The target was a putative pre-16S rRNA nuclease from Cyanobacteriota.

Target sequence: MERISVLALDVGTKRIGVAGCDGLGLFATGLTTIKRTSFVRDIEQLQHLVKERQATQLLVGLPYTTTGELSKQARQIQKFAQKVGAALQLPVEYIDERLTSVEAEERMIAQNLSPSRQKATVDRIAAAIILQQWLDERRRSLERAKADI

Starting minibinder sequence: MKEEIREKLYKLYFEFQEILEKKGENITIREVFQEFFKLLKKAGLIEYPKLKKAYKFFKKFKKRKRKLNLKEKLRIATVFFIVLDDGLQ

Predicted complex (target, then binder):
């Protein structure tokens, strides 16, 4: 399996949750939460993570509306992510974060098992969940492609 | 010690996904957790304090009778794993 390194971002107005994966692209883990101050400072912290993880791609969650249109918040996130991708010289992939049918159950799990309800913890967990699902789908897609050859 | 626990948890996560995929039947969220905790118990992980808290927590789902399809089961498995992994760091 070819080596991959992805950084996933859960972008908020005040904070960015960051998750990364192992070198085989199998497991996501929450790395940190960046407190947003300025674009220059935010990029410095992200650049450090990109170098440390040897990341080759960014993954960014977008909260689409139920009709599939970009919300006002999603458009702001997309514009920020475009600037980040350009500054880091990395491609950006977007993931649909529309509400799931089990959101209430997810919230109960996070609220009861997380060591704290701090916003920084919530943000990095959200980023890791998105990344893990992306990694799982990538793995399944690659396995299916091999079976079709 | 904590790294060793995380490595076992990672292996169990993939095994758990395979079990959920092969069964195919819709089950309640409590039943999803029961399957995962069987794996944790077999691996000797249930005695760790953070995982023991998770074991006691799943009982709060006993009133949740809605059966989850495969996509929902896998999503719940992912959320549970990520939250536990974060708590081990």
């Amino acid at each position: 399996m070819e080596r991959i390194s992805v950084l996933a971002l859960d972008v908020g107005t005040k904070r960015i949750g960051v998750a990364g994966c192992d070198g085989l692209g199998l497991f996501a883990t929450g790395l940190t939460t960046i407190k947003r101050t300025s674009f220059v400072r935010d990029i410095e912290q992200l650049q450090h993570l990109v170098k440390e993880r040897q990341a080759t791609q960014l993954l960014v969650g977008l909260p689409y509306t139920t009709t599939g249109e970009l919300s006002k918040q999603a458009r702001q996130i997309q514009k920020f992510a475009q600037k980040v991708g350009a500054a880091l010289q990395l491609p950006v992939e977007y993931i649909d974060e529309r509400l799931t049918s089990v959101e209430a159950e997810e919230r109960m799990i996070a609220q009861n098992l997380s060591p704290s309800r701090q916003k920084a913890t919530v943000d990095r967990i959200a980023a890791a969940i998105i990344l893990q699902q992306w990694l799982d789908e990538r793995r399944r897609s690659l396995e299916r492609a091999k079976a079709d050859i | 010690m904590k790294e060793e626990i995380r490595e076992k948890l990672y292996k169990l996560y993939f095994e758990f996904q395979e079990i959920l995929e092969k069964k195919g039947e819709n089950i309640t969220i409590r039943e999803v957790f029961q399957e995962f905790f069987k794996l944790l118990k077999k691996a000797g992980l249930i005695e760790y304090p953070k995982l023991k808290k998770a074991y006691k927590f799943f009982k709060k789902f006993k009133k949740r009778k809605r059966k989850l399809n495969l996509k929902e089961k896998l999503r719940i498995a992912t959320v549970f794993f990520i939250v536990l992994d974060d708590g081990l760091q």

All structures and binding outcomes here were computed predictions, with no experimental measurements behind them.

The binder mutant Tyr13Trp + Glu72Ser ranked far worse than the starting design, which remained the working design. Tyr13 had lain against target Gln132 and Asp136, hydrogen-bonding to the latter, whereas tryptophan met target Phe27 instead. Ser72 still touched target Val102 but lacked the glutamate's hydrogen bond to Ser101. Losing these polar anchors probably contributed.

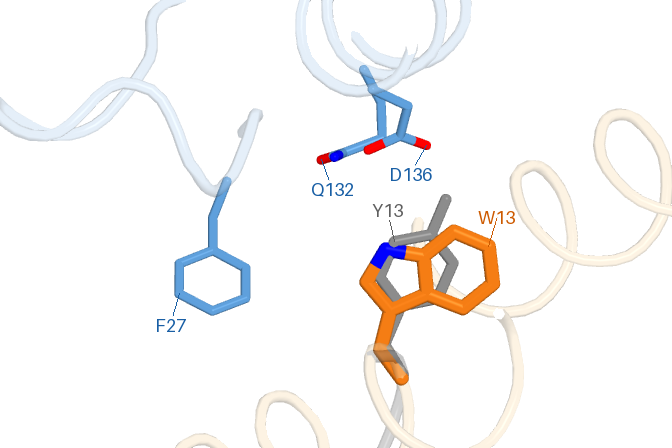
Tyr13Trp beside target Phe27, Gln132 and Asp136, with the old side chain gray, the new one orange and target residues blue. Here and below, any dashes link polar atoms that lie close in one sampled model; the discussion ignores those that don't recur across predictions.

With Gln17Arg + Glu72Arg + Thr78Val + Gly87His, predicted binding was weaker. Gln17 had hydrogen-bonded to target Asp136 and Arg139. Arginine formed a salt bridge with Asp136 but brought a possibly repulsive charge near target Arg139 and Arg140. Arg72 made no lasting contact, Val78 exchanged target Gln133 for Ile129, and His87 gained a hydrogen bond to the backbone of target Leu113.

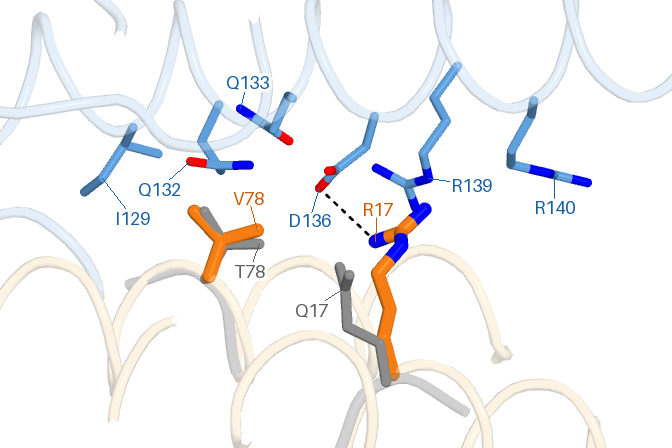
Gln17Arg and Thr78Val with target Ile129, Gln132, Gln133, Asp136, Arg139 and Arg140.

The modelled interface deteriorated with Glu72Ser + Val83Phe. Serine again gave up the hydrogen bond to target Ser101. Phe83 kept target Leu113 but traded Ile109 and Ser114 for Ala110 and Ile125, while binder Phe33 lost target Ile109. Either the missing bond or the bulky ring could have been responsible.

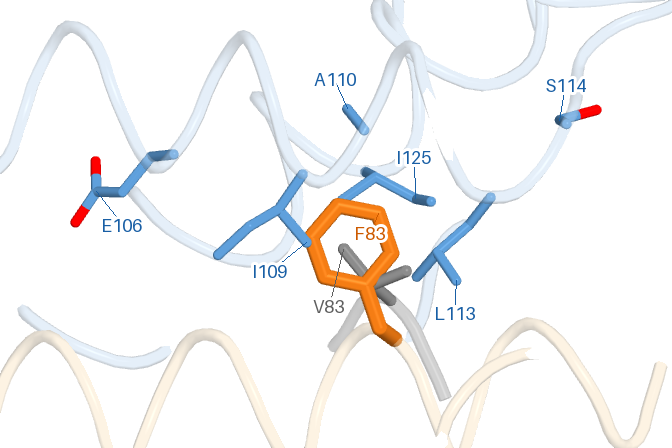
Val83Phe among target Ile109, Ala110, Leu113, Ser114 and Ile125.

Arg6Glu + Phe14Tyr + Phe33Tyr + Lys53Met was expected to be a weaker binder. Hydrogen bonds from Arg6 to target Thr29 and from Lys53 to the backbone of target Asn112 disappeared. Residue 14 moved from target Leu26 and Phe27 to Arg139, and residue 33 left target Ile109. No single loss could be assigned the blame.

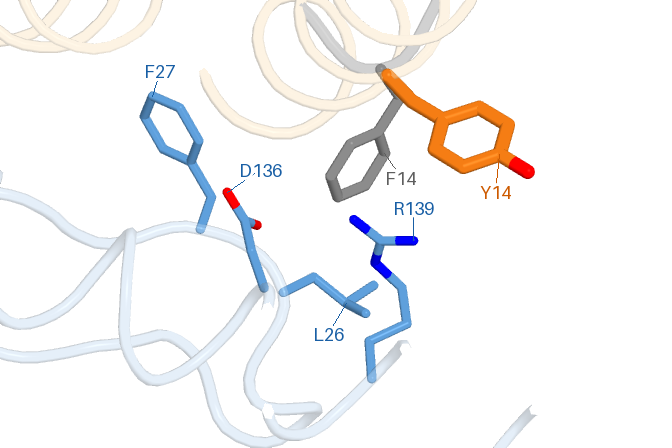
Phe14Tyr with target Leu26, Phe27 and Arg139.

Phe80Val ranked better and became the working design. The phenylalanine had rested on target Leu113, whereas valine reached Ile109, one turn away on the same helix. The smaller hydrophobic side chain may have fitted more comfortably between the two proteins.

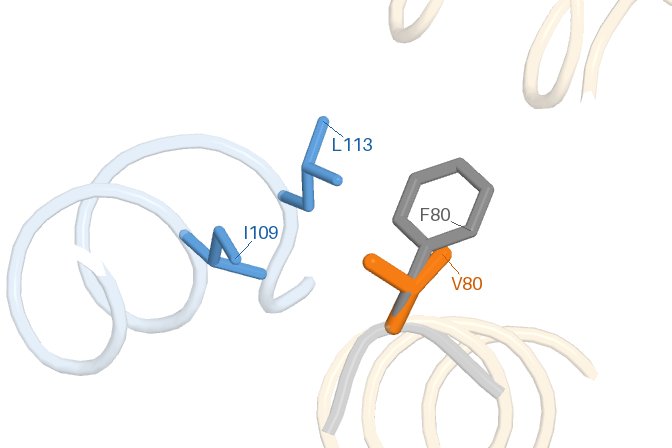
Phe80Val beside target Ile109 and Leu113.

Phe14Leu left predicted binding about the same and was not kept. In the working design Phe14 now lay against target Arg139, which leucine only grazed. New contacts from binder Arg6 and Tyr10 to target Phe27 and Leu26, respectively, may have compensated.

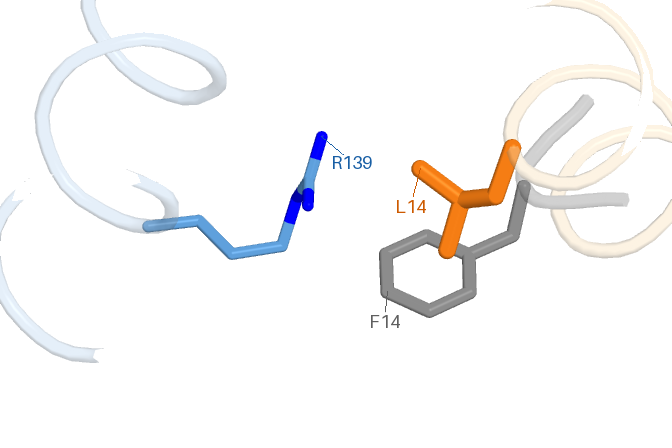
Phe14Leu near target Arg139.

With Tyr10Glu + Asp85Gln, the modelled interface improved, and both mutations were carried forward. Residue 10 touched target Phe27 before and after, and residue 85 remained only loosely engaged near target Ala28 and Thr29. Binder Phe81 gained contact with target Phe27 and Gln132, while binder Gln89 lost a hydrogen bond to Thr29. The mutated residues' own contacts did not explain the gain.

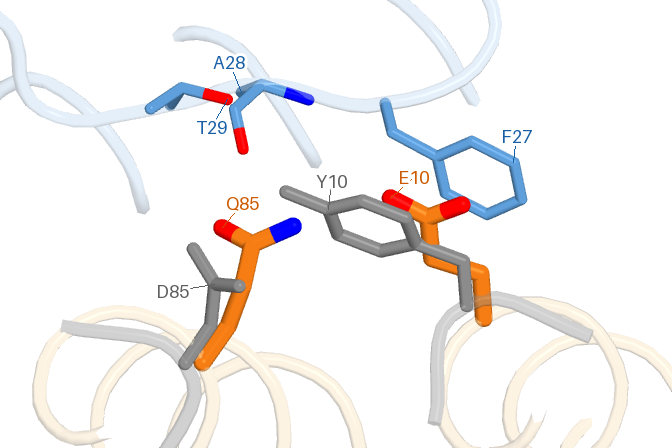
Tyr10Glu and Asp85Gln near target Phe27, Ala28 and Thr29.

Val79Met + Val80Leu made predicted binding much weaker. Met79 retained the valine's target partners, Glu106, Ile109 and Ile129, but Leu80 scarcely reached Ile109, and binder Ile76 lost it. Two longer neighboring side chains may have disturbed the close fit around this isoleucine.

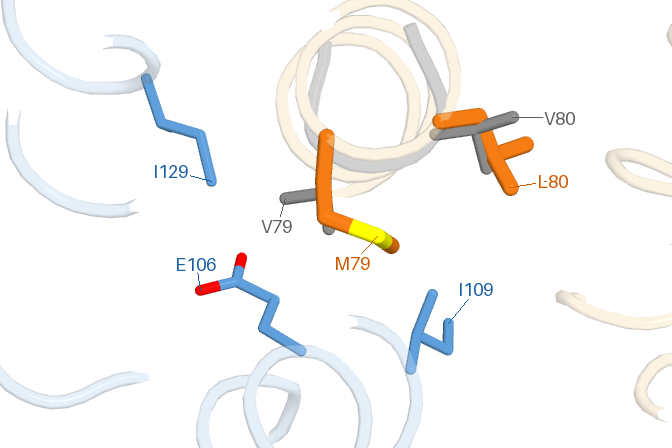
Val79Met and Val80Leu with target Glu106, Ile109 and Ile129.

The mutant Ile29Val + Phe61Leu + Arg64Leu + Arg66Ala ranked worse. Both loop arginines had formed salt bridges with target Glu105, and Arg66 had hydrogen-bonded to the backbone of target Ser101. Their nonpolar replacements could do neither, a plausible cost beside an acidic surface. Val29 still met Glu105, but Leu61 kept only target Met108, giving up Glu105 and Ile109.

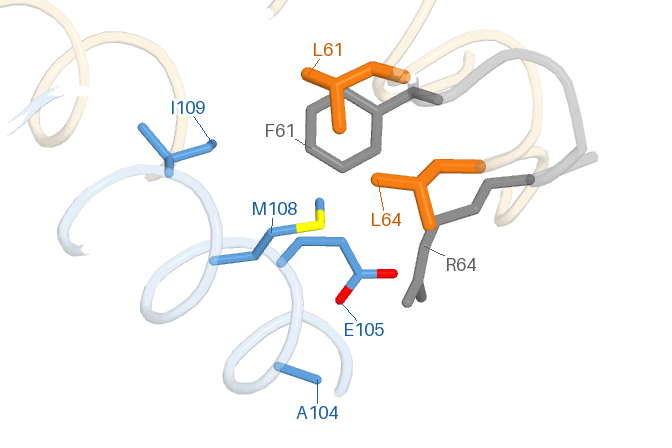
Phe61Leu and Arg64Leu with target Glu105, Met108 and Ile109.

Gln17Phe + Ile46His + Phe57Ile + Thr78Arg was expected to be a stronger binder and became the working design. Arg78 preserved contact with target Gln132 and Gln133 and added a salt bridge to Asp136. Phe17 replaced the glutamine's hydrogen bonds with packing against target Asp136 and Arg140. Ile57 held target Met108, Ile109 and Asn112 but released Leu113, which binder Lys53 now touched and bound through a backbone hydrogen bond. Residue 46 had no stable target contact in either form. Together, the gains apparently outweighed lost bonds from binder Arg66 and Arg75 to target Glu105 and Gln133.

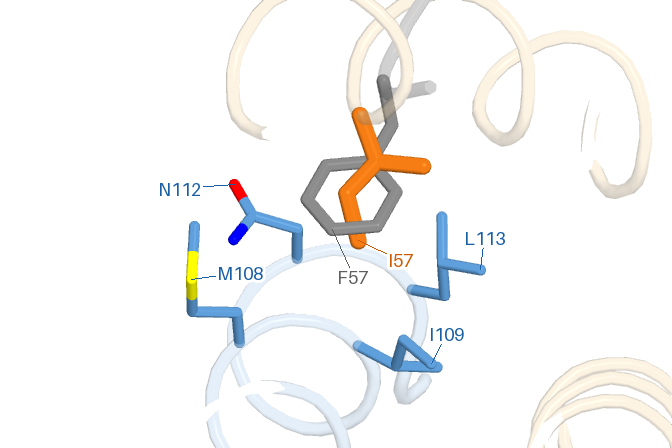
Phe57Ile among target Met108, Ile109, Asn112 and Leu113.

Tyr13Glu + Phe33Met + Ile76Glu + Arg78Lys ranked far worse. The mutant could not be placed reliably on the target, so its contacts were unknown. Previously, Tyr13 and Arg78 had both bonded to target Asp136, and Phe33 and Ile76 had both covered target Ile109. Glutamates facing an acid and a hydrophobic patch were plausible liabilities.

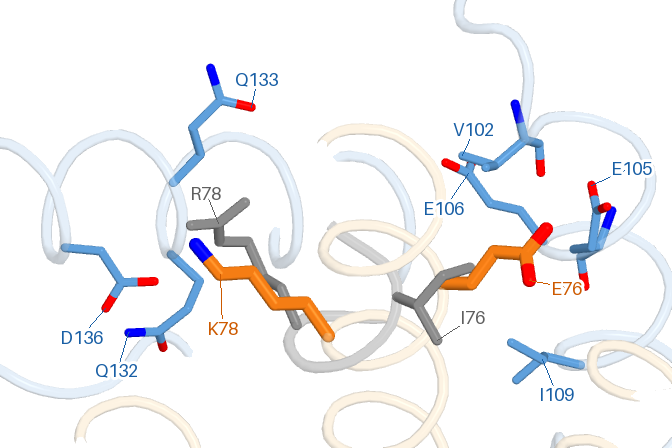
Ile76Glu and Arg78Lys, superimposed on the working design's pose, near target Val102, Ile109, Gln132 and Asp136.

Predicted binding was weaker for Ile57Asp + Val79Met. Asp57 abandoned target Met108 and Ile109, nonpolar partners ill suited to a carboxylate, and binder Lys53 and Lys60 lost their holds on target Leu113 and Asn112. Met79 again kept the valine's partners, although its effect could not be separated from the aspartate's.

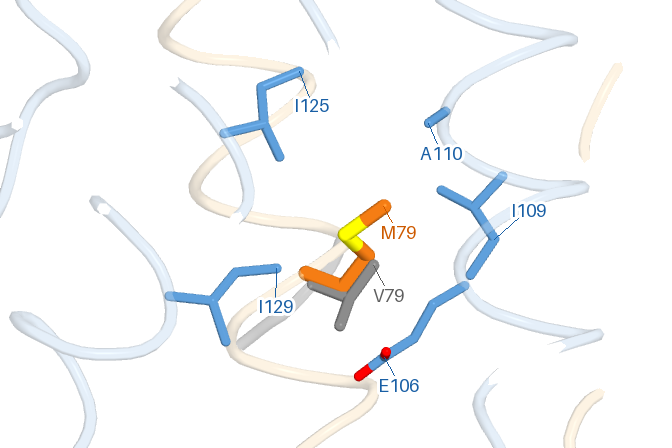
Val79Met among target Glu106, Ile109, Ala110, Ile125 and Ile129.

Phe14Leu + Val83Leu ranked about level with the working design and was not adopted. Leu14 kept target Phe27 and Arg139 but lost Leu26. Leu83 added target Ile109, Ala110 and Ile125 to the valine's partners, Leu113 and Ser114, while binder Val79 lost Ile109. These changes in hydrophobic contact may have cancelled out.

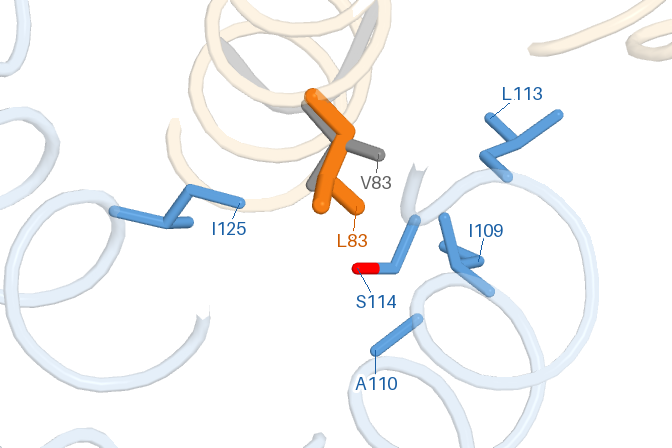
Val83Leu among target Ile109, Ala110, Leu113, Ser114 and Ile125.

For Glu21Lys + Val80Ala, the modelled interface deteriorated sharply. Lys21 replaced a salt bridge to target Arg140 with a close pair of positive charges, and binder Phe17 also lost Arg140. Ala80 lacked the valine's contact with target Ile109. Both repulsion and reduced packing could have contributed.

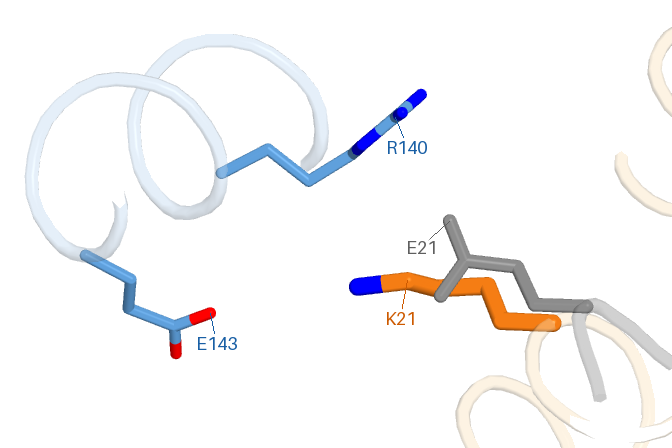
Glu21Lys near target Arg140 and Glu143.

Glu10Phe + Val79Asn was expected to be a much weaker binder. Phe10 touched target Phe27, as glutamate had. Asn79 stayed against target Glu106 and Ile129 but lost Ile109, suggesting that a polar amide suited this largely hydrophobic site poorly, though the mutation was not tested alone.

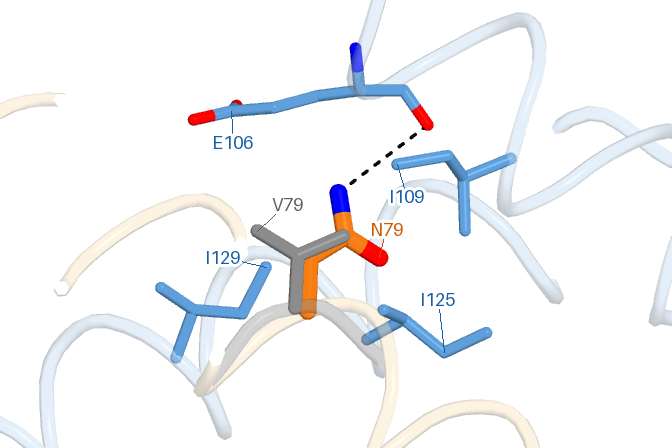
Val79Asn with target Glu106, Ile109, Ile125 and Ile129.

Predicted binding was essentially unchanged by Phe14Met, and phenylalanine was retained. Methionine reached the same target residues, Leu26, Phe27 and Arg139, so a flexible nonpolar chain seemed able to stand in for the ring.

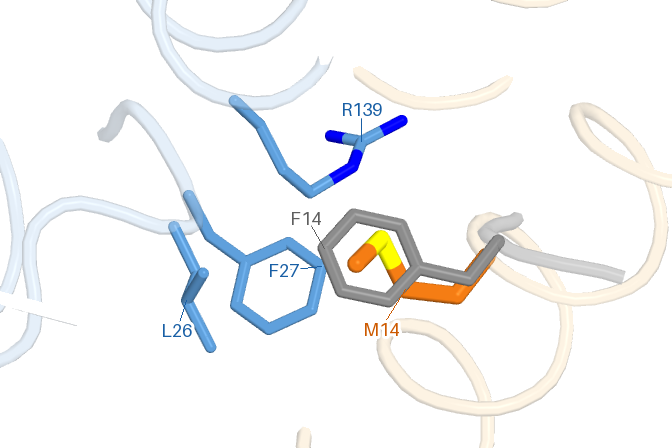
Phe14Met beside target Leu26, Phe27 and Arg139.

Phe33Tyr ranked far worse. Phenylalanine had sat against target Ile109, whereas tyrosine only brushed Ile109 and Glu105. Binder Ile76 also lost Ile109, and binder Lys53 and Lys60 lost packing against target Leu113 and Asn112. The added hydroxyl was probably hard to accommodate in this nonpolar cluster, consistent with the earlier mutant containing Tyr33.

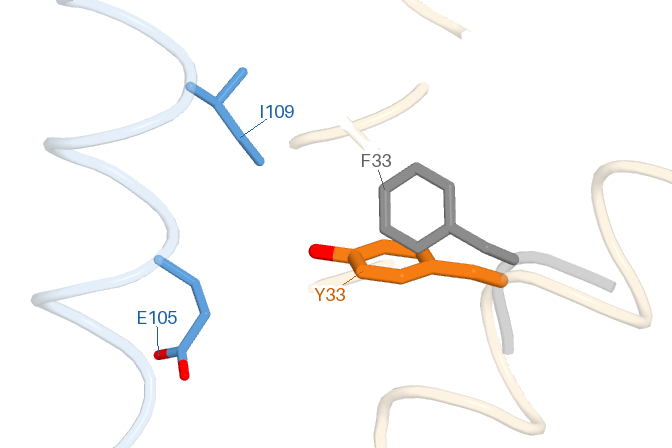
Phe33Tyr beside target Glu105 and Ile109.

The best design overall carried Tyr10Glu + Gln17Phe + Ile46His + Phe57Ile + Thr78Arg + Phe80Val + Asp85Gln. It ranked far better than the starting design, and its interface was predicted with confidence.

Final sequence: MKEEIREKLEKLYFEFFEILEKKGENITIREVFQEFFKLLKKAGLHEYPKLKKAYKIFKKFKKRKRKLNLKEKLRIARVVFIVLQDGLQ

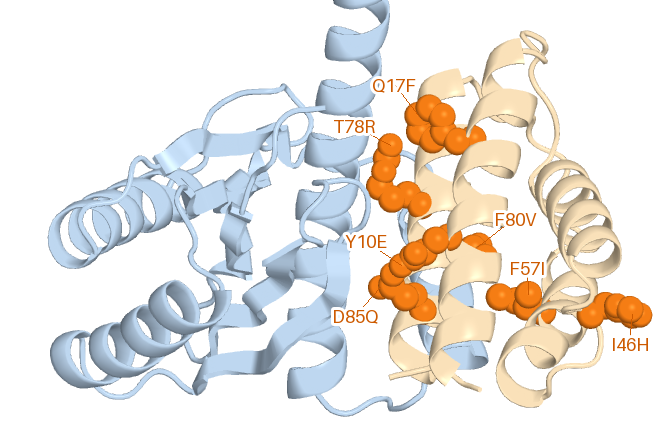
The final complex, with the target pale blue, the binder pale orange and side chains differing from the start as orange spheres.

The predictions favored a closely fitted hydrophobic surface around target Ile109, supplied by binder Phe33, Ile57, Phe61, Ile76, Val79 and Val80, with binder Ile82 and Val83 extending it toward target Ile125, Ile129 and Leu113. Single mutations supported phenylalanine over tyrosine at binder position 33 and valine over phenylalanine at 80, while position 14 accepted phenylalanine, leucine or methionine. Around this core, the favored design offered complementary polar groups: binder Tyr13 and Arg78 for target Asp136, binder Glu21 for target Arg140, binder Arg64 and Arg75 for target Glu105 and Glu106, and binder Arg66 and Glu72 for target Ser101. On the less direct evidence of combined mutations, the predictions disfavored polar or charged residues at binder positions 57, 76 and 79, resizing the valines at 79 and 80, removing the surrounding polar anchors, and placing positive charge beside target Arg139 and Arg140.